Side chains for a minibinder against an IclR-type helix-turn-helix protein

A cysteine lies in a proline-rich loop of our target, an HTH iclR-type domain-containing protein from Pseudomonadota. Around it are a strand and several polar side chains, and facing it is a binder of two helices joined by a loop. Every structure and binding effect here is a model's prediction, presumably reasonable but never measured.

The target: MKQTALKPQDLLMAGRVAMATAGDSLTFATLAASLNLSASEAHASVQRGQASGLLVREFGELRANRVALMEFIVHGLKYAFPPVFGPVTTGCPTAGSAPPLAAAFAAADDLRVVWPDKDGTTRGIALCPLYPTVPEAARRDRRLYEVMALIDAIRAGASRERELAHQHLPRYFA

The starting binder: SDLERLERALRELEESFERFKQYVQLWEEDAEDDAQSERIREYKEQQERNFEQYIEQIEREIERLRQ

Folding the sequences together gives this model.
């Protein structure tokens, strides 16, 4: 068996686990539903997260290693899963075009950045999501949306956008 | 010129489409089961249609300017 490497959806999983509060249920079924993953995909993703050190199980509970997760997002993610930009399209704002960073860039006349999304209403430069289930998952969970947008700002953004995203993102990890 | 700008935009768009196709292939190869593959395929098909429509729009404008 080959060594298991992290996959893009594992960042979605680790982020979701890192956000969890005492009221959240972190079963494979609830994680799969939250992230719009199949049960097999969610199970495999948790296993890869544990093998890589981004997730740990303590006293039977799944938890994120927040320090390791932040280190990977800030320093490694754009090299492991580089951003892919596409044409101007209709979609859902991400990166610096989404909350919480959008207010910091609101006065600029820059073209916005969006995940392509059939249910979206914003025109902007397409940024392929980290994984294809992100736009739907983000539509259903506002805090997950904000986390995924901050991750995109770090992965795809220029210096100021990256720095602001780095400052905001830890506030979302419980 | 307008024509040169559109020709450059078309070339860049076609390059982005090729990168998108490669990225989607990696997601498809990586799927754990058919249910996950279906989610990826739905997104892929929507985005391929979007790329193709925008390419056609630019190609028509280029043709118009060359007349």
């Amino acid at each position: 068996m080959k060594q298991t490497a992290l996959k893009p959806q594992d960042l979605l999983m680790a982020g979701r686990v890192a956000m969890a509060t005492a009221g959240d249920s972190l079963t494979f079924a609830t994680l799969a539903a939250s992230l719009n993953l199949s049960a097999s995909e969610a199970h495999a993703s948790v296993q890869r997260g544990q093998a890589s050190g981004l997730l740990v199980r303590e006293f039977g509970e799944l938890r994120a290693n927040r320090v390791a997760l932040m280190e990977f997002i800030v320093h490694g993610l754009k090299y492991a899963f580089p951003p892919v930009f596409g044409p101007v399209t209709t979609g859902c704002p991400t990166a610096g075009s989404a909350p919480p960073l959008a207010a910091a860039f609101a006065a600029a006349d820059d073209l916005r950045v969006v995940w392509p999304d059939k249910d979206g209403t914003t025109r902007g430069i397409a940024l392929c999501p980290l994984y294809p289930t992100v736009p739907e998952a983000a539509r259903r969970d506002r805090r997950l949306y904000e986390v995924m947008a901050l991750i995109d700002a770090i992965r795809a953004g220029a210096s100021r956008e990256r720095e602001l995203a780095h400052q905001h993102l830890p506030r979302y990890f419980a | 010129s307008d024509l040169e700008r559109l020709e450059r935009a078309l070339r860049e768009l076609e390059e982005s489409f090729e990168r998108f196709k490669q990225y989607v292939q990696l997601w498809e190869e990586d799927a754990e089961d058919d249910a996950q593959s279906e989610r990826i395929r739905e997104y892929k098909e929507q985005q391929e249609r979007n790329f193709e429509q925008y390419i056609e729009q630019i190609e028509r404008e280029i043709e118009r300017l060359r007349q």

Each mutant is compared with the parent, the best design so far. Substitutions are always in the binder, and the residues they touch belong to the target.

1. What happens with glutamine in place of both Asp30 and Glu32, and leucine in place of Tyr54? The two loop acids form salt bridges with target Lys7 and Arg48, respectively, while Tyr54 rests on Pro87. The set is predicted to be tolerated, and the parent stays. Both bridges vanish, but Gln30 still meets Lys7, Gln32 hydrogen-bonds to Glu41, and Leu54 covers Pro87, so the bridges seem dispensable.

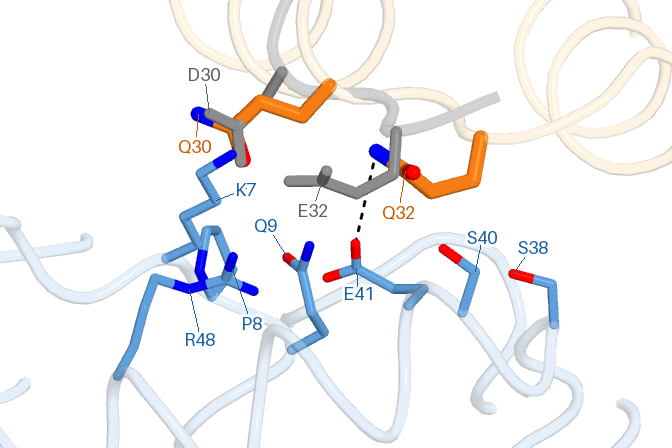
Glutamine in place of Asp30 and Glu32 near target Lys7, Glu41 and Arg48, with old side chains gray, new ones orange and target residues blue. Throughout, dashed lines are the polar contacts of just the one model drawn; the description keeps to bonds found in a majority of the models.

2. How about methionine in place of Phe20, which lies against target Cys128, and isoleucine in place of Arg39, which hydrogen-bonds to the Asn36 backbone? The mutant is computed to be level with the parent, which we keep. Both new side chains only graze the target, suggesting that neither old contact is essential.

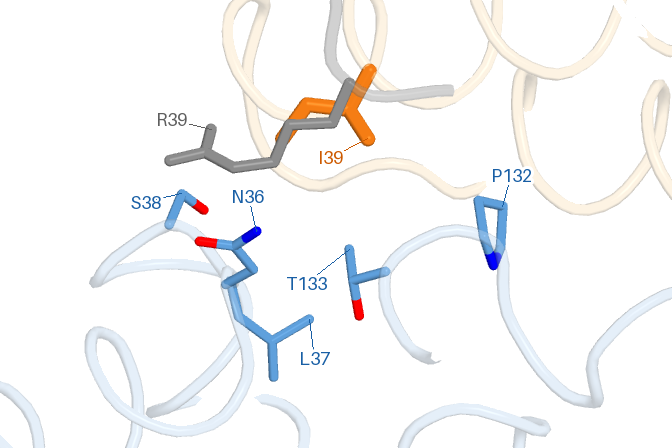
Isoleucine in place of Arg39, with target Asn36, Pro132 and Thr133.

3. What if we put glycine in place of both Ser16 and Arg19, which brush the target strand from Val84 to Gly86? The pair is predicted to improve binding greatly, giving a new parent. Gly16 skims Gly86 and Pro87, and Gly19 has no lasting contact, but binder Phe20 now reaches Pro116 and binder Val24 reaches Pro132. Glycine usually destabilizes a helix, yet here the smaller residues may let it settle closer. We cannot credit either alone.

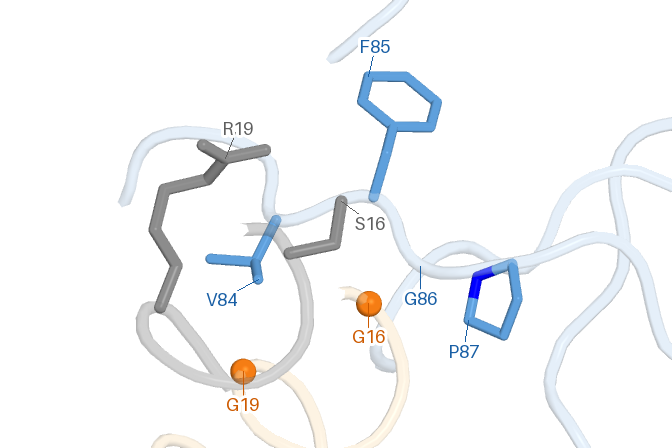
Glycine in place of Ser16 and Arg19, beside target Val84 through Pro87.

4. What does glycine in place of Asp30, the salt-bridge partner of target Lys7, do by itself? It is predicted to be advantageous and is carried forward. Gly30 only brushes Lys7, Gln9 and Glu41. Binder Tyr23 gains hydrogen bonds to the backbone of Phe81 and Pro82, while the new contacts of Phe20 and Val24 fade. Since glutamine brought no gain in the first mutant, loop flexibility may matter more than removing the charge.

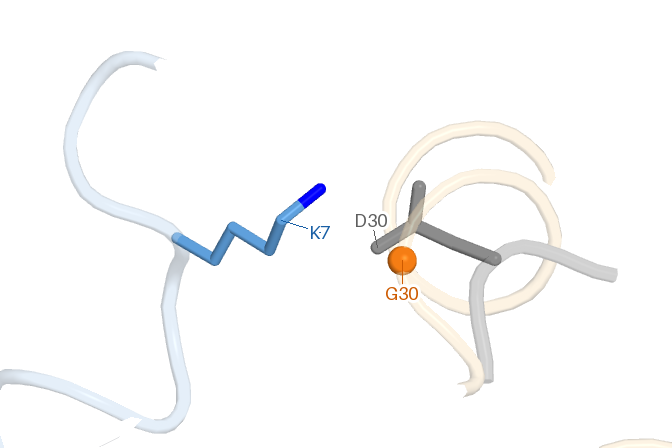
Glycine in place of Asp30, beside target Lys7.

5. Now, phenylalanine in place of Gly19, lysine in place of Ala31 and phenylalanine in place of Gln36? The first two lightly touch target Val84 and Glu41, respectively. Gln36 nestles against Leu37 and Glu41 and hydrogen-bonds to Tyr131 and the Ser38 backbone. The trio is predicted to be severely damaging and is dropped. The model cannot place this binder reliably, so we have no contacts to read. Crowding at 19 and lost hydrogen bonds at 36 are both plausible causes.

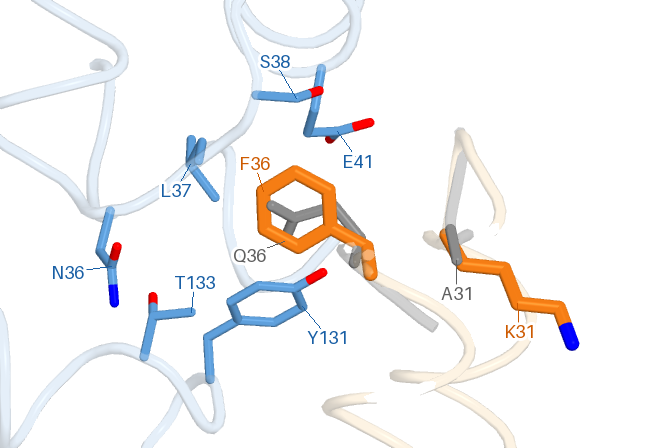
Phenylalanine in place of Gln36 and lysine in place of Ala31, with target Leu37, Ser38, Glu41 and Tyr131.

6. What of tryptophan in place of Tyr43 and threonine in place of Asn50? Tyr43 sits on target Pro116, Pro129 and Pro132 and hydrogen-bonds to the Pro116 backbone, while Asn50 bonds to Thr89. The pair is computed to be neutral, leaving the parent unchanged. Both hydrogen bonds go, but Trp43 still covers Pro129 and Pro132. An aromatic face against proline rings may be what counts.

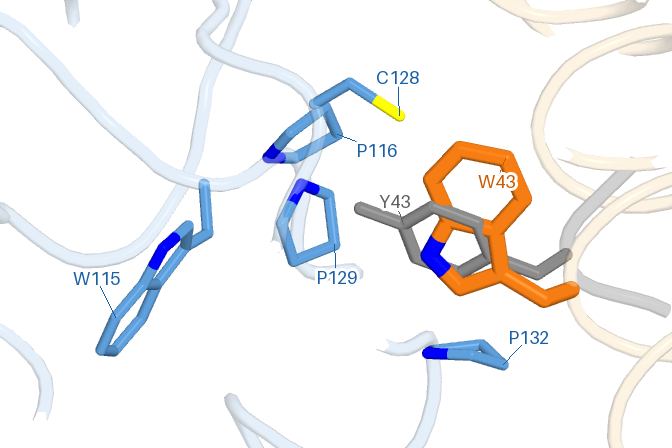
Tryptophan in place of Tyr43, among target Pro116, Pro129 and Pro132.

7. How does aspartate in place of Gly16, now just touching target Val84 and Phe85, fare? It is predicted to impair binding, so glycine stays. Asp16 presses against Phe85, but added contact need not help: a carboxylate probably gives up water there without finding a charged partner.

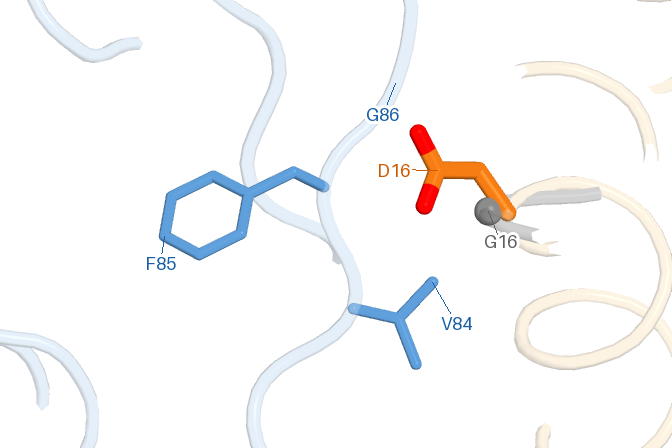
Aspartate in place of Gly16, with target Val84, Phe85 and Gly86.

8. Suppose we put phenylalanine in place of Leu26, which lies against target Pro8 and Phe81, and asparagine in place of Phe51, which covers Gly86 and Pro87? The mutant is inferior by the score and is set aside. Phe26 keeps the same partners, but Asn51 loses touch with the target, and binder Tyr54 leaves Pro87. Uncovering this nonpolar patch is the likelier cause, though neither substitution is tested alone.

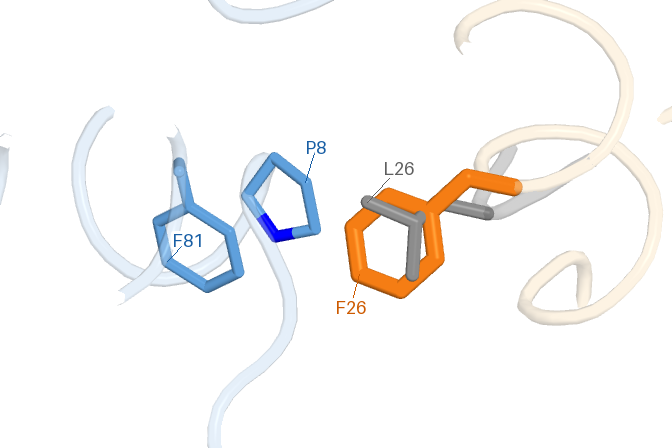
Phenylalanine in place of Leu26, with target Pro8 and Phe81.

9. What about aspartate in place of Gly30, Glu32 and Gln36 together? Gly30 brushes target Lys7, Glu32 pairs with Arg48 while lying near Glu41, and Gln36 bonds to Ser38 and Tyr131. The result is computed to be strongly unfavorable, and the parent stands. No trustworthy arrangement emerges. Extra negative charge may repel Glu41, and the shorter side chain at 36 may miss its partners.

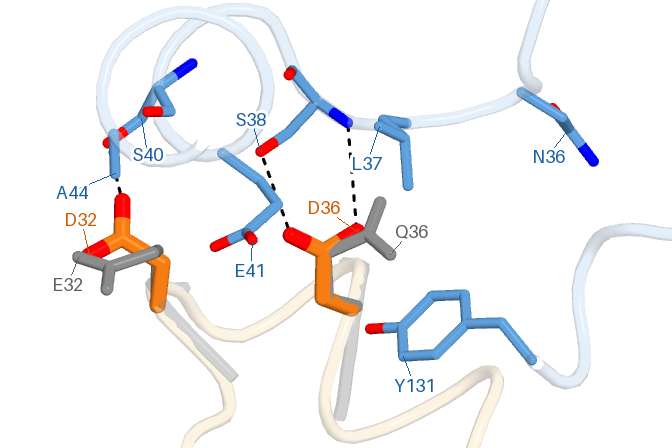
Aspartate in place of Gln36 and Glu32, with target Ser38, Glu41 and Tyr131.

10. Next, methionine in place of Tyr23, glutamate in place of Ala31 and arginine in place of Tyr54? Tyr23 contacts target Phe81, Val84 and Cys128, with hydrogen bonds to Arg155 and the backbone of Phe81 and Pro82. Ala31 grazes Glu41, and Tyr54 rests on Pro87. The mutant is superior by the score and becomes the parent. Met23 fits among Pro8, Cys128 and Leu130, Glu31 hydrogen-bonds to Ser38 despite nearby Glu41, and Arg54 stays on Pro87. The backbones of binder Leu26 and Glu29 now bond to Lys7. A flexible nonpolar side chain and a reseated loop may share the credit.

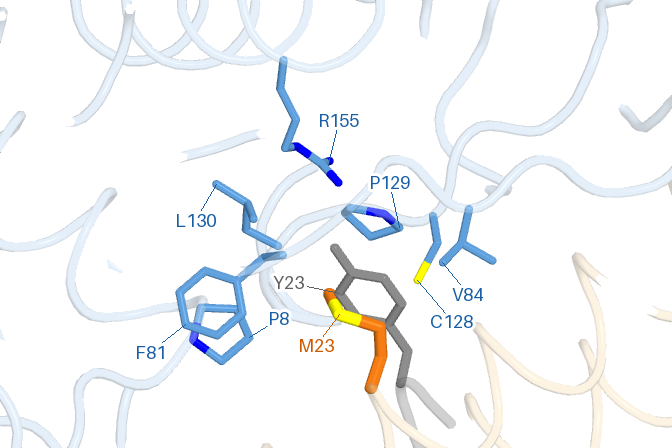
Methionine in place of Tyr23, with target Pro8, Phe81, Cys128 and Leu130.

11. Does alanine in place of Gln22, which has no persistent target contact, matter? It is predicted to be tolerated but is not adopted. Ala22 also stays clear of the target, which probably explains the indifference.

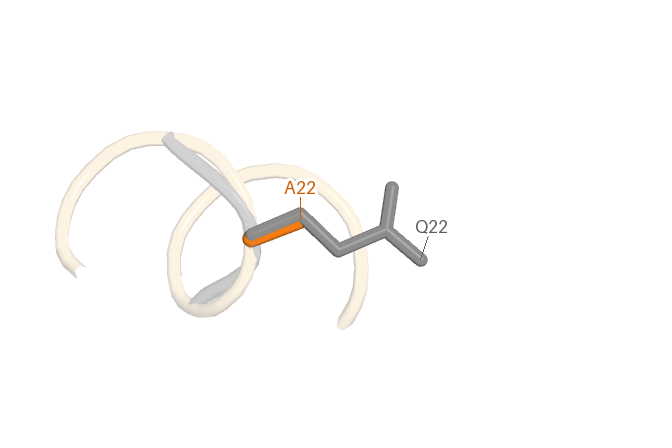
Alanine in place of Gln22, with no target residue near enough to draw.

12. And phenylalanine in place of Tyr43, with glutamate in place of Gln46? Tyr43 bonds to the target's Pro116 backbone and covers Pro129 and Pro132, while Gln46 makes no regular contact. Predicted binding hardly moves, and the parent remains. Phe43 lies on all these prolines and Glu46 stays free, so ring contact apparently suffices.

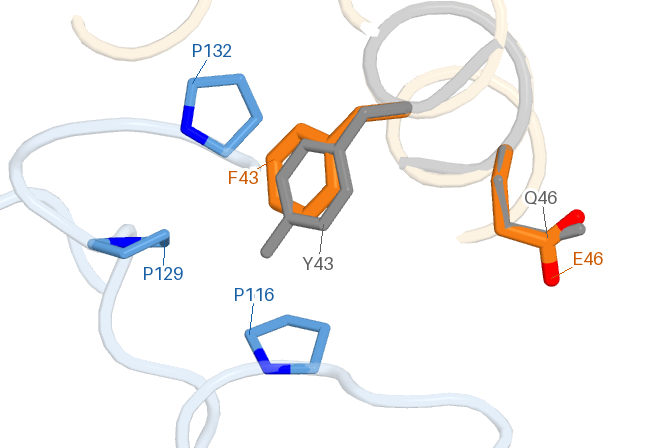
Phenylalanine in place of Tyr43 and glutamate in place of Gln46, with target Pro116, Pro129 and Pro132.

13. What follows from arginine in place of Gly19, tyrosine in place of Met23 and alanine in place of Glu31? Gly19 skims target Val84, Met23 meets Pro8, Cys128 and Leu130, and Glu31 bonds to Ser38. These returns to starting residues are predicted to impair binding sharply and are discarded. Arg19 leans on Val84, Tyr23 lies against Phe81, Val84 and Cys128, and the bonds from position 31 to Ser38 and from the binder backbone to Lys7 disappear. Bulk at 19 may hold the helix away, but the three effects cannot be separated.

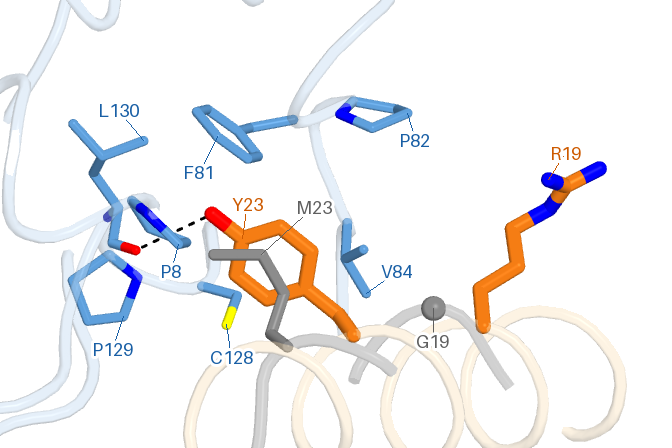
Tyrosine in place of Met23 and arginine in place of Gly19, with target Phe81, Val84, Cys128 and Leu130.

14. What about isoleucine in place of Leu13, which rests on target Pro87, plus phenylalanine in place of Tyr43 at the proline cluster? The pair is computed to be neutral and is not kept. Ile13 touches Gly86 as well as Pro87, and Phe43 covers the cluster, so similar nonpolar shapes seem interchangeable.

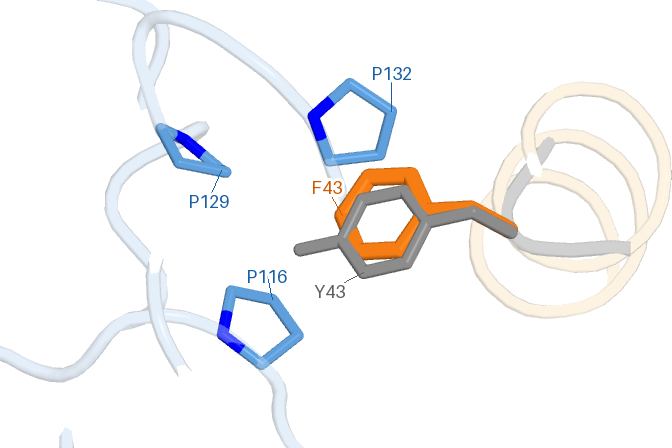
Phenylalanine in place of Tyr43, beside target Pro116, Pro129 and Pro132.

15. What does phenylalanine in place of Tyr43 do alone, removing the hydroxyl that bonds to target Pro116? It is predicted to be tolerated, and the parent holds. The ring lies on Pro116, Pro129 and Pro132, our most direct sign that the hydrogen bond adds little.

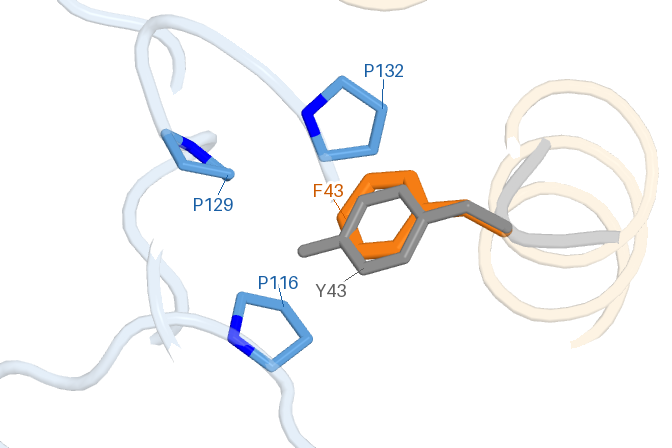
Phenylalanine in place of Tyr43, facing target Pro116, Pro129 and Pro132.

16. What if isoleucine in place of Leu13 and phenylalanine in place of Tyr43, both facing target prolines, are joined by alanine in place of Glu63, which is off the interface? The mutant roughly ties with the parent by the score and is not taken up. Ile13 and Phe43 sit as in mutant 14, and Ala63 is presumably too remote to matter.

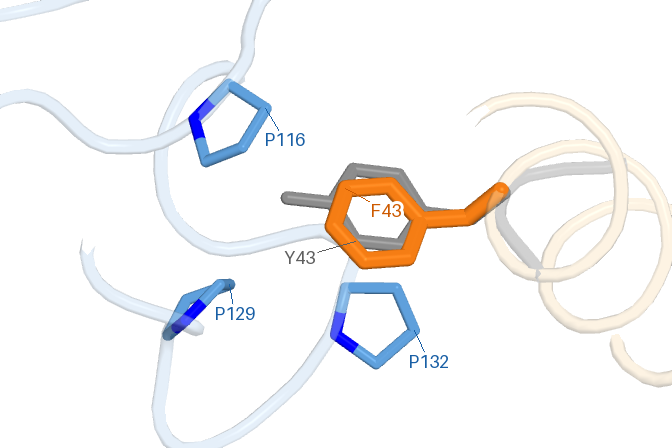
Phenylalanine in place of Tyr43, with target Pro116, Pro129 and Pro132.

The best design is therefore mutant 10, carrying Gly16, Gly19, Met23, Gly30, Glu31 and Arg54. Its interface is modelled with confidence, and it is predicted to bind far better than the start.

Its sequence: SDLERLERALRELEEGFEGFKQMVQLWEEGEEDDAQSERIREYKEQQERNFEQRIEQIEREIERLRQ

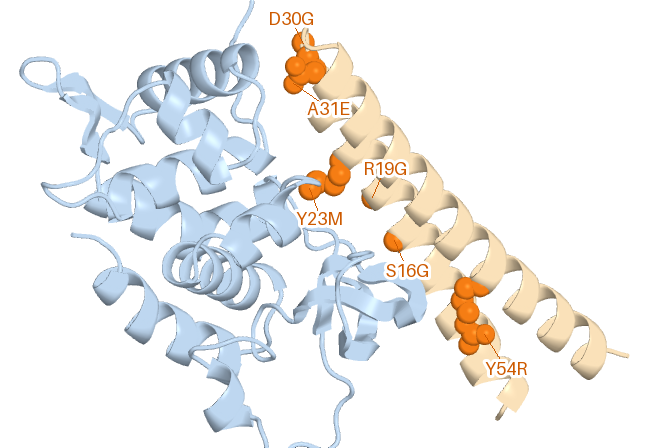
The whole final complex, with the target pale blue, the binder pale orange and side chains that differ from the start as orange spheres.

What, then, does this target want? The predictions favor nonpolar cover for its prolines and cysteine. Binder Phe20, Met23 and Trp27 gather around target Cys128, with Trp27 extending to Tyr131 and Pro132, and Leu26 covers Pro8 and Phe81. An aromatic ring at binder position 43 suits Pro129 and Pro132. Leucine or isoleucine at 13 and phenylalanine at 51 suit Pro87, while position 54 accepts varied side chains.

The predictions also favor glycine at 16 and 19, facing the target strand, and at 30 in the binder loop. Binder Glu31 and Gln36 supply hydrogen bonds to target Ser38 and Tyr131, whereas the original salt bridges appear optional. Avoid aspartate at 16. On the weaker evidence of combined substitutions, also avoid bulk at 19, a small polar residue at 51, and phenylalanine or aspartate in place of Gln36.